Engineer: The target is an NADP-dependent oxidoreductase domain-containing protein from Oesophagostomum dentatum: MWSKIRTSLSINETELTAVLNAALDNGYRLIDTAYLYGNEAIIGKTLKDYFKTGKLKREDVFITTKLPPSAHAPEDVEKCVDIQLKALQVDYIDLYLIHAPMPFQVFN

The starting minibinder is: MPRRFRFRFVDDGEERVFELVLDDDGRLVGVEEVDPDDEDDEGYDELYALLSPPVRGAVVIEADDEVVFASGPPTDDRLDAAAAVLADL

Predicted complex (target, then binder):
Amino acid sequence: MWSKIRTSLSINETELTAVLNAALDNGYRLIDTAYLYGNEAIIGKTLKDYFKTGKLKREDVFITTKLPPSAHAPEDVEKCVDIQLKALQVDYIDLYLIHAPMPFQVFN
Amino acid sequence: MPRRFRFRFVDDGEERVFELVLDDDGRLVGVEEVDPDDEDDEGYDELYALLSPPVRGAVVIEADDEVVFASGPPTDDRLDAAAAVLADL
């Protein structure tokens, strides 16, 4: 069972960093973010410290994030994923959602 | 009414699709493997190819205007994590 860190409620870098540190230090491992929250770089910076010191390994953390509704074509999706991977400073995302109902986002 | 989400991954080169069933309280009450061939996902195939390096994953869900992507094997831990995220949608 995963204890989830919801990041949509934290818009201040100092607040988000404090929440992340407290949660990670207390066994929370599921990070819930999105492109539109604008906080992925803060999350990545915080996680990098845990990975660098060996407190956590990448596989210990489950990262879920979301594609913005403005990404319509496959090349837009690829660009967004690359931006998000760089901001989070990770090589993969564990769960990737399409953010909001977008009938003009065609995958089928 | 129950909400249904599809979880797609590649396991050892083989595509597998699971359907997660959440009750009205957002609890995971069912996981059912479904036939990948039931999906005519031409757009998904292209997206999956872009997102399916070993470091990326995908789950495609057509119902309820949400598309969910996941990577790695569908272990109980990963399905629970996906359900926890989906319950807030």

What is the site like?

Analyst: It includes the target's L95 to H99 strand, its partly acidic P74 to L85 helix, and the aromatic W2 and F62. All structures and outcomes here are computed, and none is measured. Swapped residues are the binder's, and the residues they touch are the target's.

Engineer: The start has no reliable pose, so no contacts to lose. What do G57->F, A70->Y, D80->V and D88->S do?

Analyst: The variant scores below the start, which stays. It also lacks a reliable pose, so contacts offer no explanation.

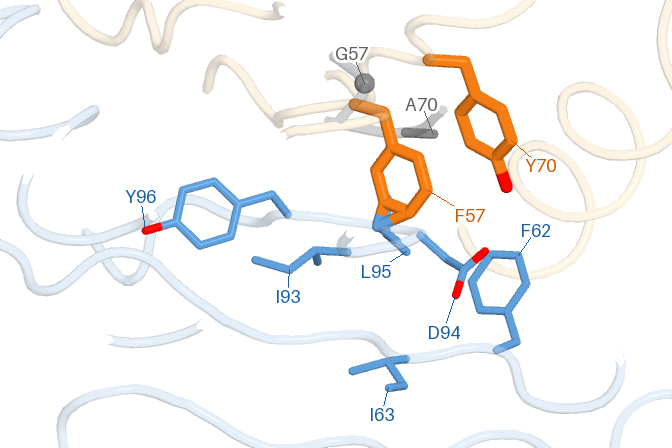
G57->F and A70->Y near target F62 and Y96, with old side chains gray, new ones orange and target residues blue. Each close-up shows one of several predicted models, with close polar atoms joined by dashes; some don't hold up in repeat predictions, and the text doesn't count them.

Engineer: And L50->R in the first helix, with A58->L and V59->A in the fourth strand?

Analyst: This scores far above the start and becomes the best design so far. A pose emerges: R50 rests on P74 and forms a salt bridge with E78, L58 lies against Y96 and I98, and A59 makes backbone hydrogen bonds to both. The binder pairs strand to strand with the target, perhaps helped by alanine's small size, though no swap is tested alone.

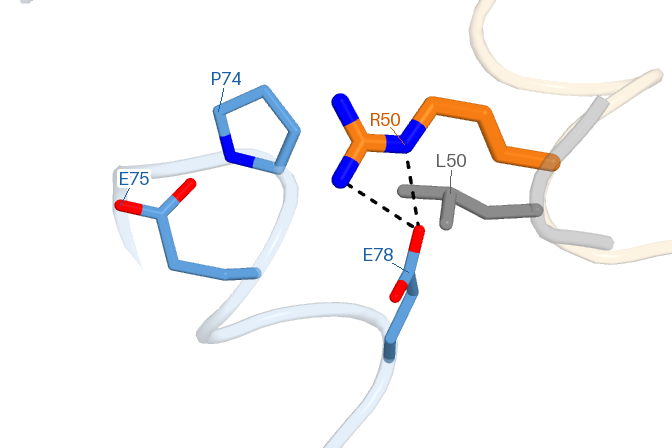
L50->R beside target P74, E75 and E78.

Engineer: Next come R50->P, G57->A, A59->V and I61->V. R50 holds E78, and the other three bond to the backbone between D94 and A100.

Analyst: They are predicted to impair binding greatly. No dependable pose remains. Proline removes the charge and may disrupt the helix, while valine may crowd the paired strands.

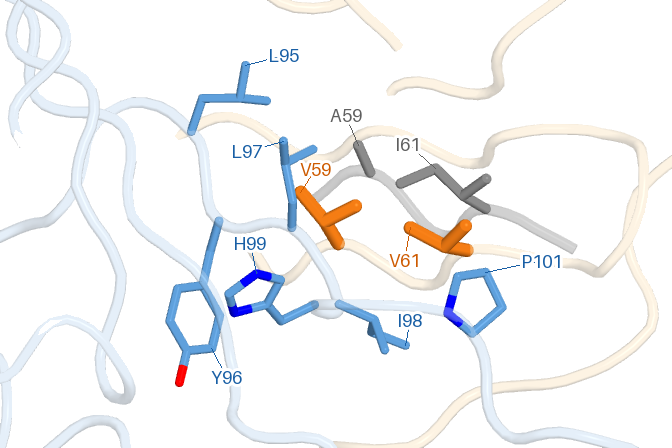
A59->V and I61->V along target L95 to H99.

Engineer: What about D41->Q, P54->Q, A59->P and E62->V? D41 grazes F107, P54 meets L85 and I93, A59 pairs with the strand, and E62 touches A100.

Analyst: The result is a much poorer predicted binder. The pose is again uncertain. Proline lacks the backbone NH that strand pairing uses, making A59->P a likely cause.

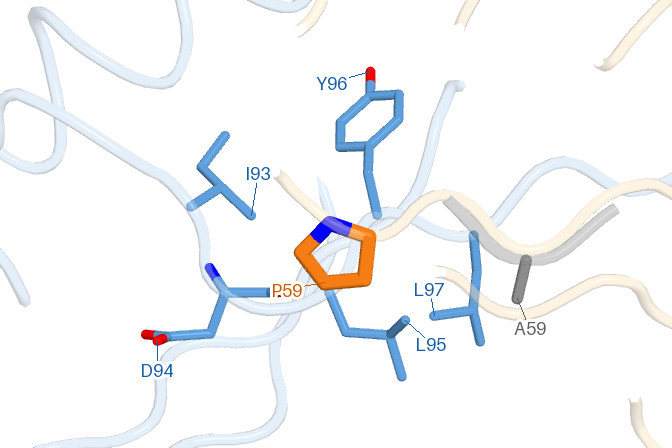
A59->P, laid onto the earlier pose, by target Y96 and L97.

Engineer: Take E46->T, R56->K, A81->L and V85->T. E46 brushes F107 and N108, and R56 meets Y92 and I93. In the second helix, A81 touches W2 and F62, and V85 touches L30, T64, L95 and L97.

Analyst: That scores below the best design so far. K56 and L81 keep their partners, but T85 loses L30 and L97. Its hydroxyl probably suits this greasy patch less than valine's methyl.

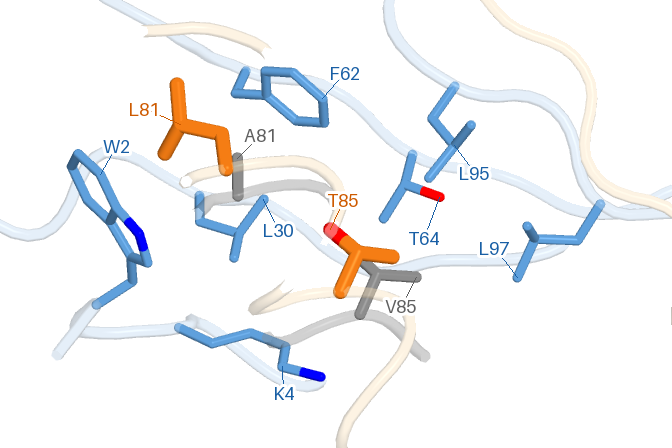
V85->T and A81->L among target W2, L30, F62 and L97.

Engineer: Suppose R50->P and V85->T come with P54->R and E62->R, changing the contacts at E78, the greasy patch, L85 and A100?

Analyst: Predicted binding is greatly impaired. The pose shifts. R54 gains salt bridges to E78 and D82, but P50 loses its own, and T85 trades the leucines for hydrogen bonds to K4 and T64. Those losses may outweigh the gains.

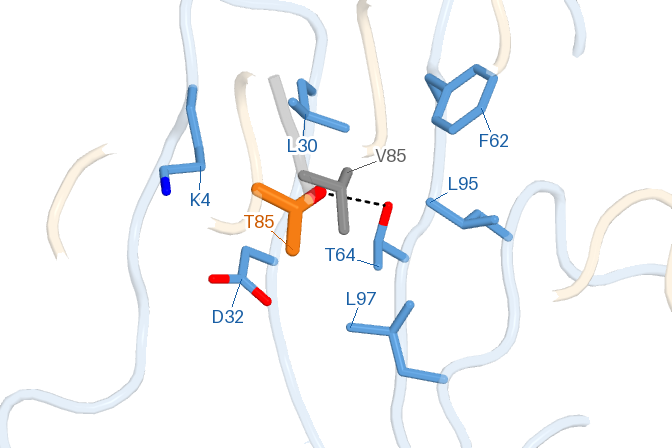
V85->T near target K4, L30 and T64.

Engineer: How do E42->V, V55->Y and G57->W fare? E42 skims F107, V55 sits on V81 and Y96, and G57 bonds to the backbone of D94 and Y96.

Analyst: They give a poorer predicted binder. W57 adds F62 and L95, but Y55 gives up V81, and the binder's V85 loses L97. The large rings may disturb neighbouring packing.

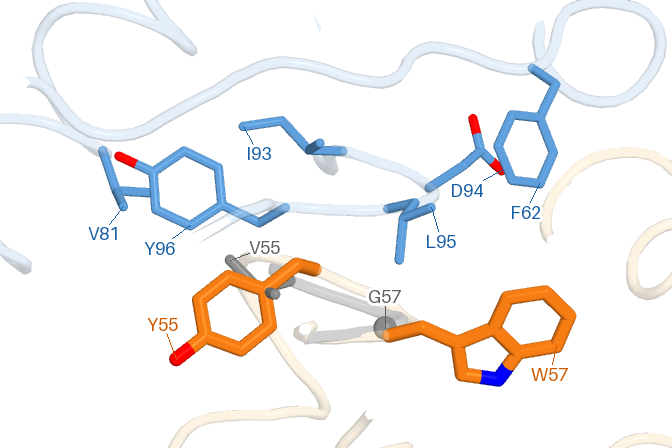
G57->W and V55->Y near target F62, V81 and Y96.

Engineer: Then P54->R, G57->L, I61->Q and D80->E? P54 touches L85 and I93, G57 offers only backbone, I61 lies on L97 and H99, and D80 grazes W2.

Analyst: These are predicted to improve binding, and all four enter the best design so far. R54 bridges to E78 and D82, this time with R50 present. L57 adds packing on L95, and both it and Q61 keep their backbone bonds. Matching charge and extra nonpolar contact plausibly help, but the credit cannot be divided.

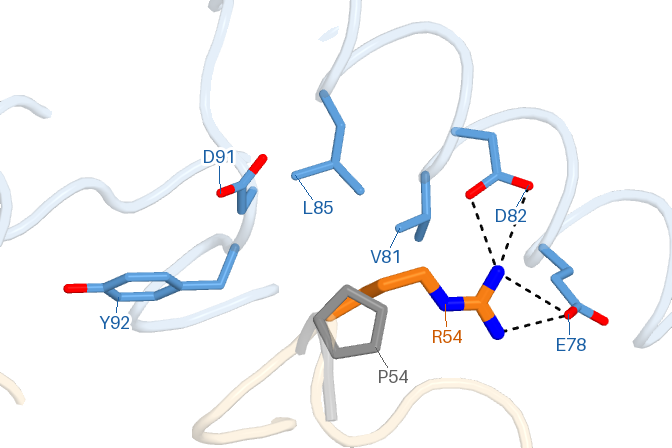
P54->R beside target E78, D82 and L85.

Engineer: On that design, what of E46->R, V68->P and A70->S? E46 brushes F107 and N108, and the other two, in the fifth strand, have no lasting contact.

Analyst: The variant scores far below it. R46 settles on F107, and the contacts don't explain the drop. Proline might damage the binder's own sheet.

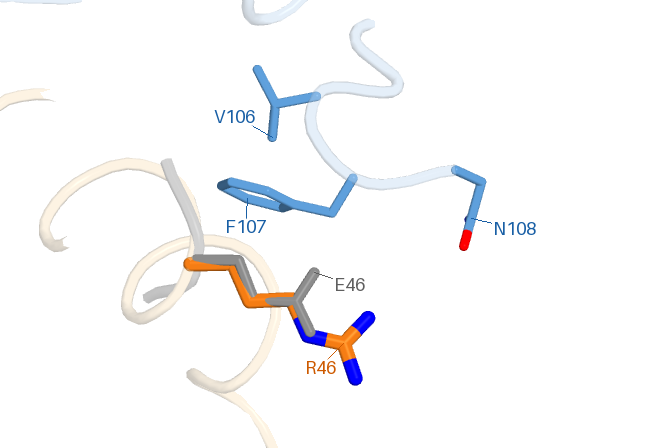
E46->R beside target F107 and N108.

Engineer: And L58->A, E62->R and A63->G? L58 covers Y96 and I98, E62 skims P101, and A63 makes no stable contact.

Analyst: Predicted binding is about unchanged, so the swaps are not kept. A58 only grazes Y96, while R62 gains A100. Either leucine is dispensable here or gains offset its loss.

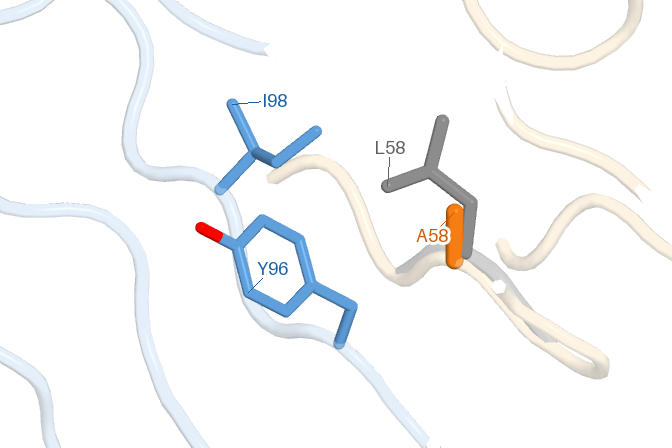
L58->A facing target Y96 and I98.

Engineer: Consider E42->D, L47->R and L58->R. E42 now has no regular partner, L47 rests on P74 and V77, and L58 on Y96 and I98.

Analyst: This is a far poorer predicted binder. It has no trustworthy pose, probably because two charges land on nonpolar surface.

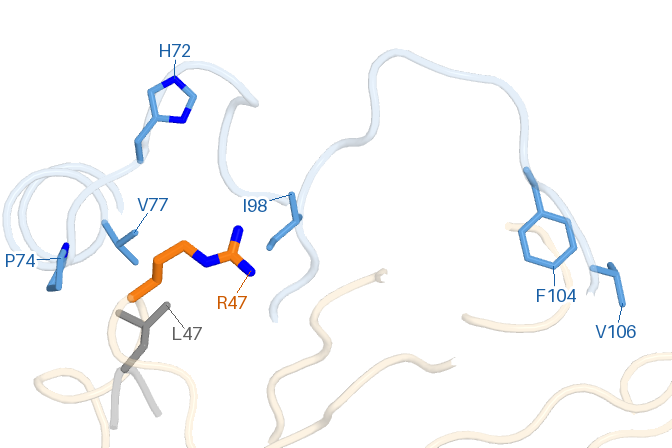
L47->R near target P74, V77 and I98.

Engineer: What about L47->G, A59->V, E62->I and L86->H? L47 and A59 hold the target's helix and strand, while E62 and L86 just reach P101 and L97.

Analyst: They score far below the best design so far. The pose becomes unreliable, as in every design with V59. Glycine also removes the side chain that covered P74 and V77, so either could be responsible.

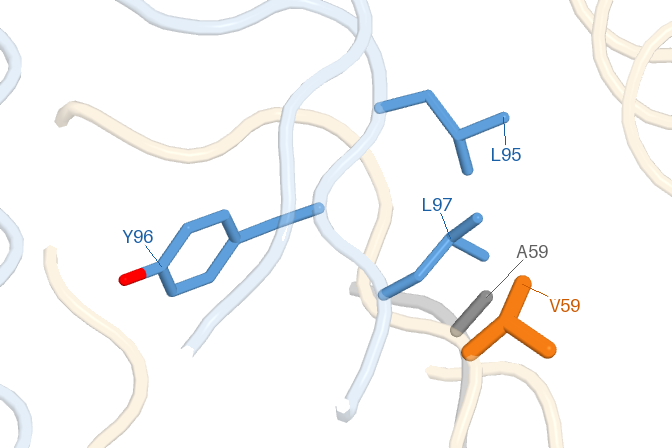
A59->V against target L95, Y96 and L97.

Engineer: Now V60->F, A81->Y, V85->T and L86->W. V60 and L86 graze I98 and L97, A81 meets W2 and F62, and V85 sits on L30, T64 and L95.

Analyst: The set is predicted to impair binding severely. The binder shifts, Y81 loses F62, and T85 leaves its patch. The added bulk may displace the second helix.

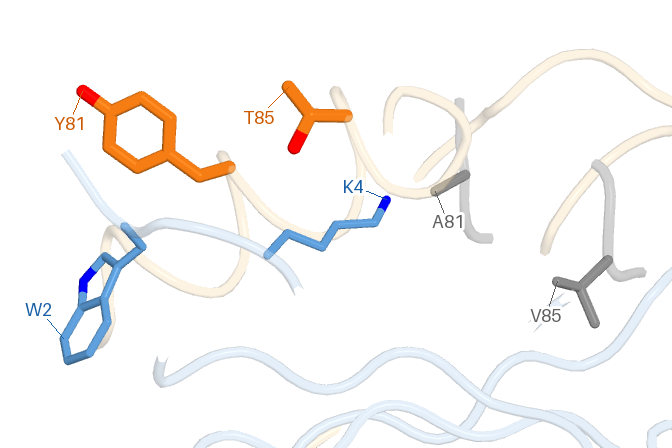
V85->T and A81->Y near target W2 and K4, with the old binder laid onto the new pose.

Engineer: And Y44->L, L47->I, V60->L and R78->K? Y44 touches M102, L47 covers P74 and V77, and V60 brushes I98. R78 lies on W2 and F62, bonds to E59's backbone and pairs with D94.

Analyst: That makes a poorer predicted binder. L60 packs more, but L44 loses M102, I47 makes only glancing contact, and K78 loses W2 and D94. Lysine probably cannot span the partners that arginine's broad, flat tip allows.

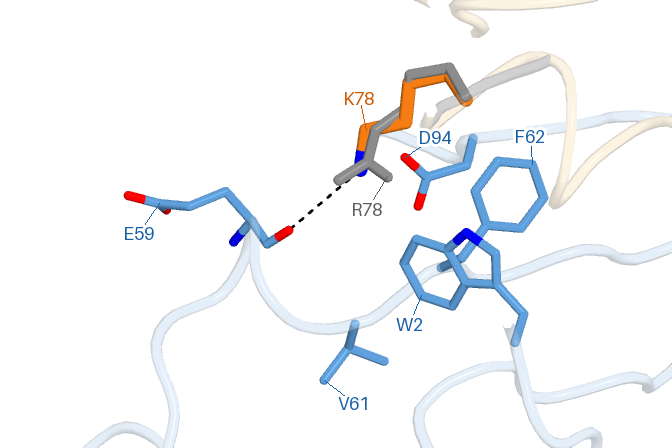
R78->K among target W2, E59, F62 and D94.

Engineer: What follows from R50->H, L57->R and A81->M? R50 holds P74 and E78, L57 lies on L95, and A81 on W2 and F62.

Analyst: The design scores far below the best so far. H50 loses the salt bridge, R57 puts charge beside L95, and M81 adds L30 while the binder's D77 loses its bond to W2's backbone. That bond disappears in all three variants that enlarge position 81, suggesting crowding.

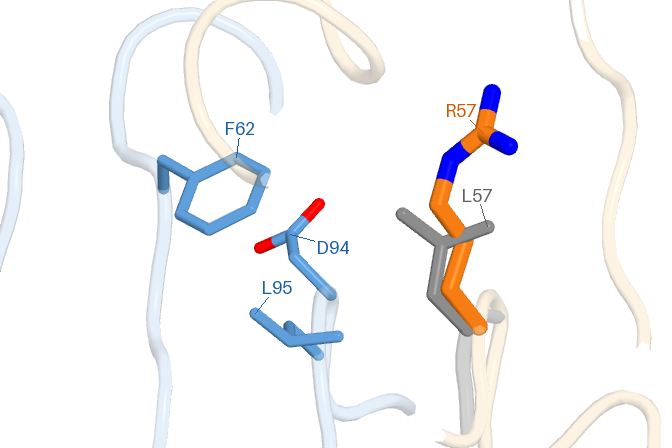
L57->R near target F62, D94 and L95.

Engineer: How about L51->V, A59->E and D77->F? L51 rests on E78 and V81, A59 pairs with Y96 and I98, and D77 hydrogen-bonds to W2.

Analyst: Predicted binding is badly impaired. The binder's E59 loses the strand pairing, V51 barely reaches the helix, and F77 touches more residues but forfeits the hydrogen bonds. Extra packing apparently cannot make up for these losses.

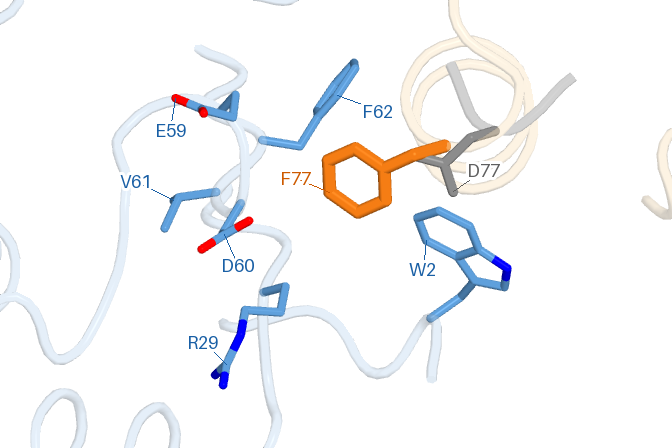
D77->F among target W2, R29 and F62.

Engineer: Which design comes out best overall?

Analyst: The one carrying L50->R, A58->L, V59->A, P54->R, G57->L, I61->Q and D80->E. It scores far above the start, with a confidently modelled interface: MPRRFRFRFVDDGEERVFELVLDDDGRLVGVEEVDPDDEDDEGYDELYARLSPRVRLLAVQEADDEVVFASGPPTDDRLEAAAAVLADL

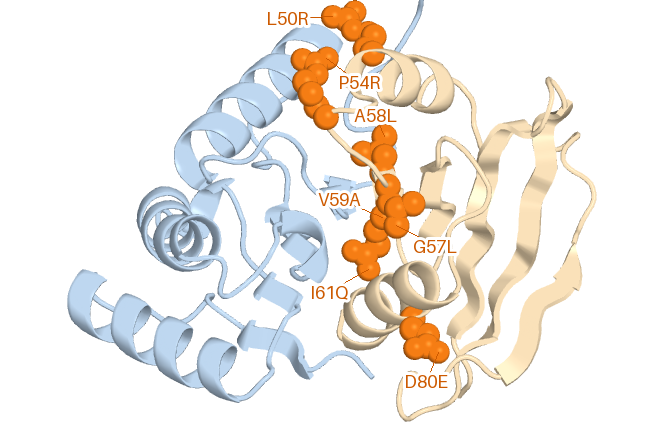
The final complex, with the target pale blue, the binder pale orange and changed side chains as orange spheres.

Engineer: So what does this target want?

Analyst: The predictions favor a binder strand that pairs with target D94 to A100 through positions 57, 59 and 61, with alanine at 59 and leucine fitting at 57. Against the target's helix, they favor arginines at 50 and 54 for E78 and D82, and leucines at 47 and 51 for P74, V77 and V81. The binder's second helix does best with D77 and R78 bonding around W2 and D94, a small A81, and a nonpolar V85 on L30 and L95.

Since swaps come in groups, these preferences are inferences. The predictions argue against proline in the binder's helices and strands, larger residues at 59 or 81, threonine at 85, and charge on the nonpolar contacts.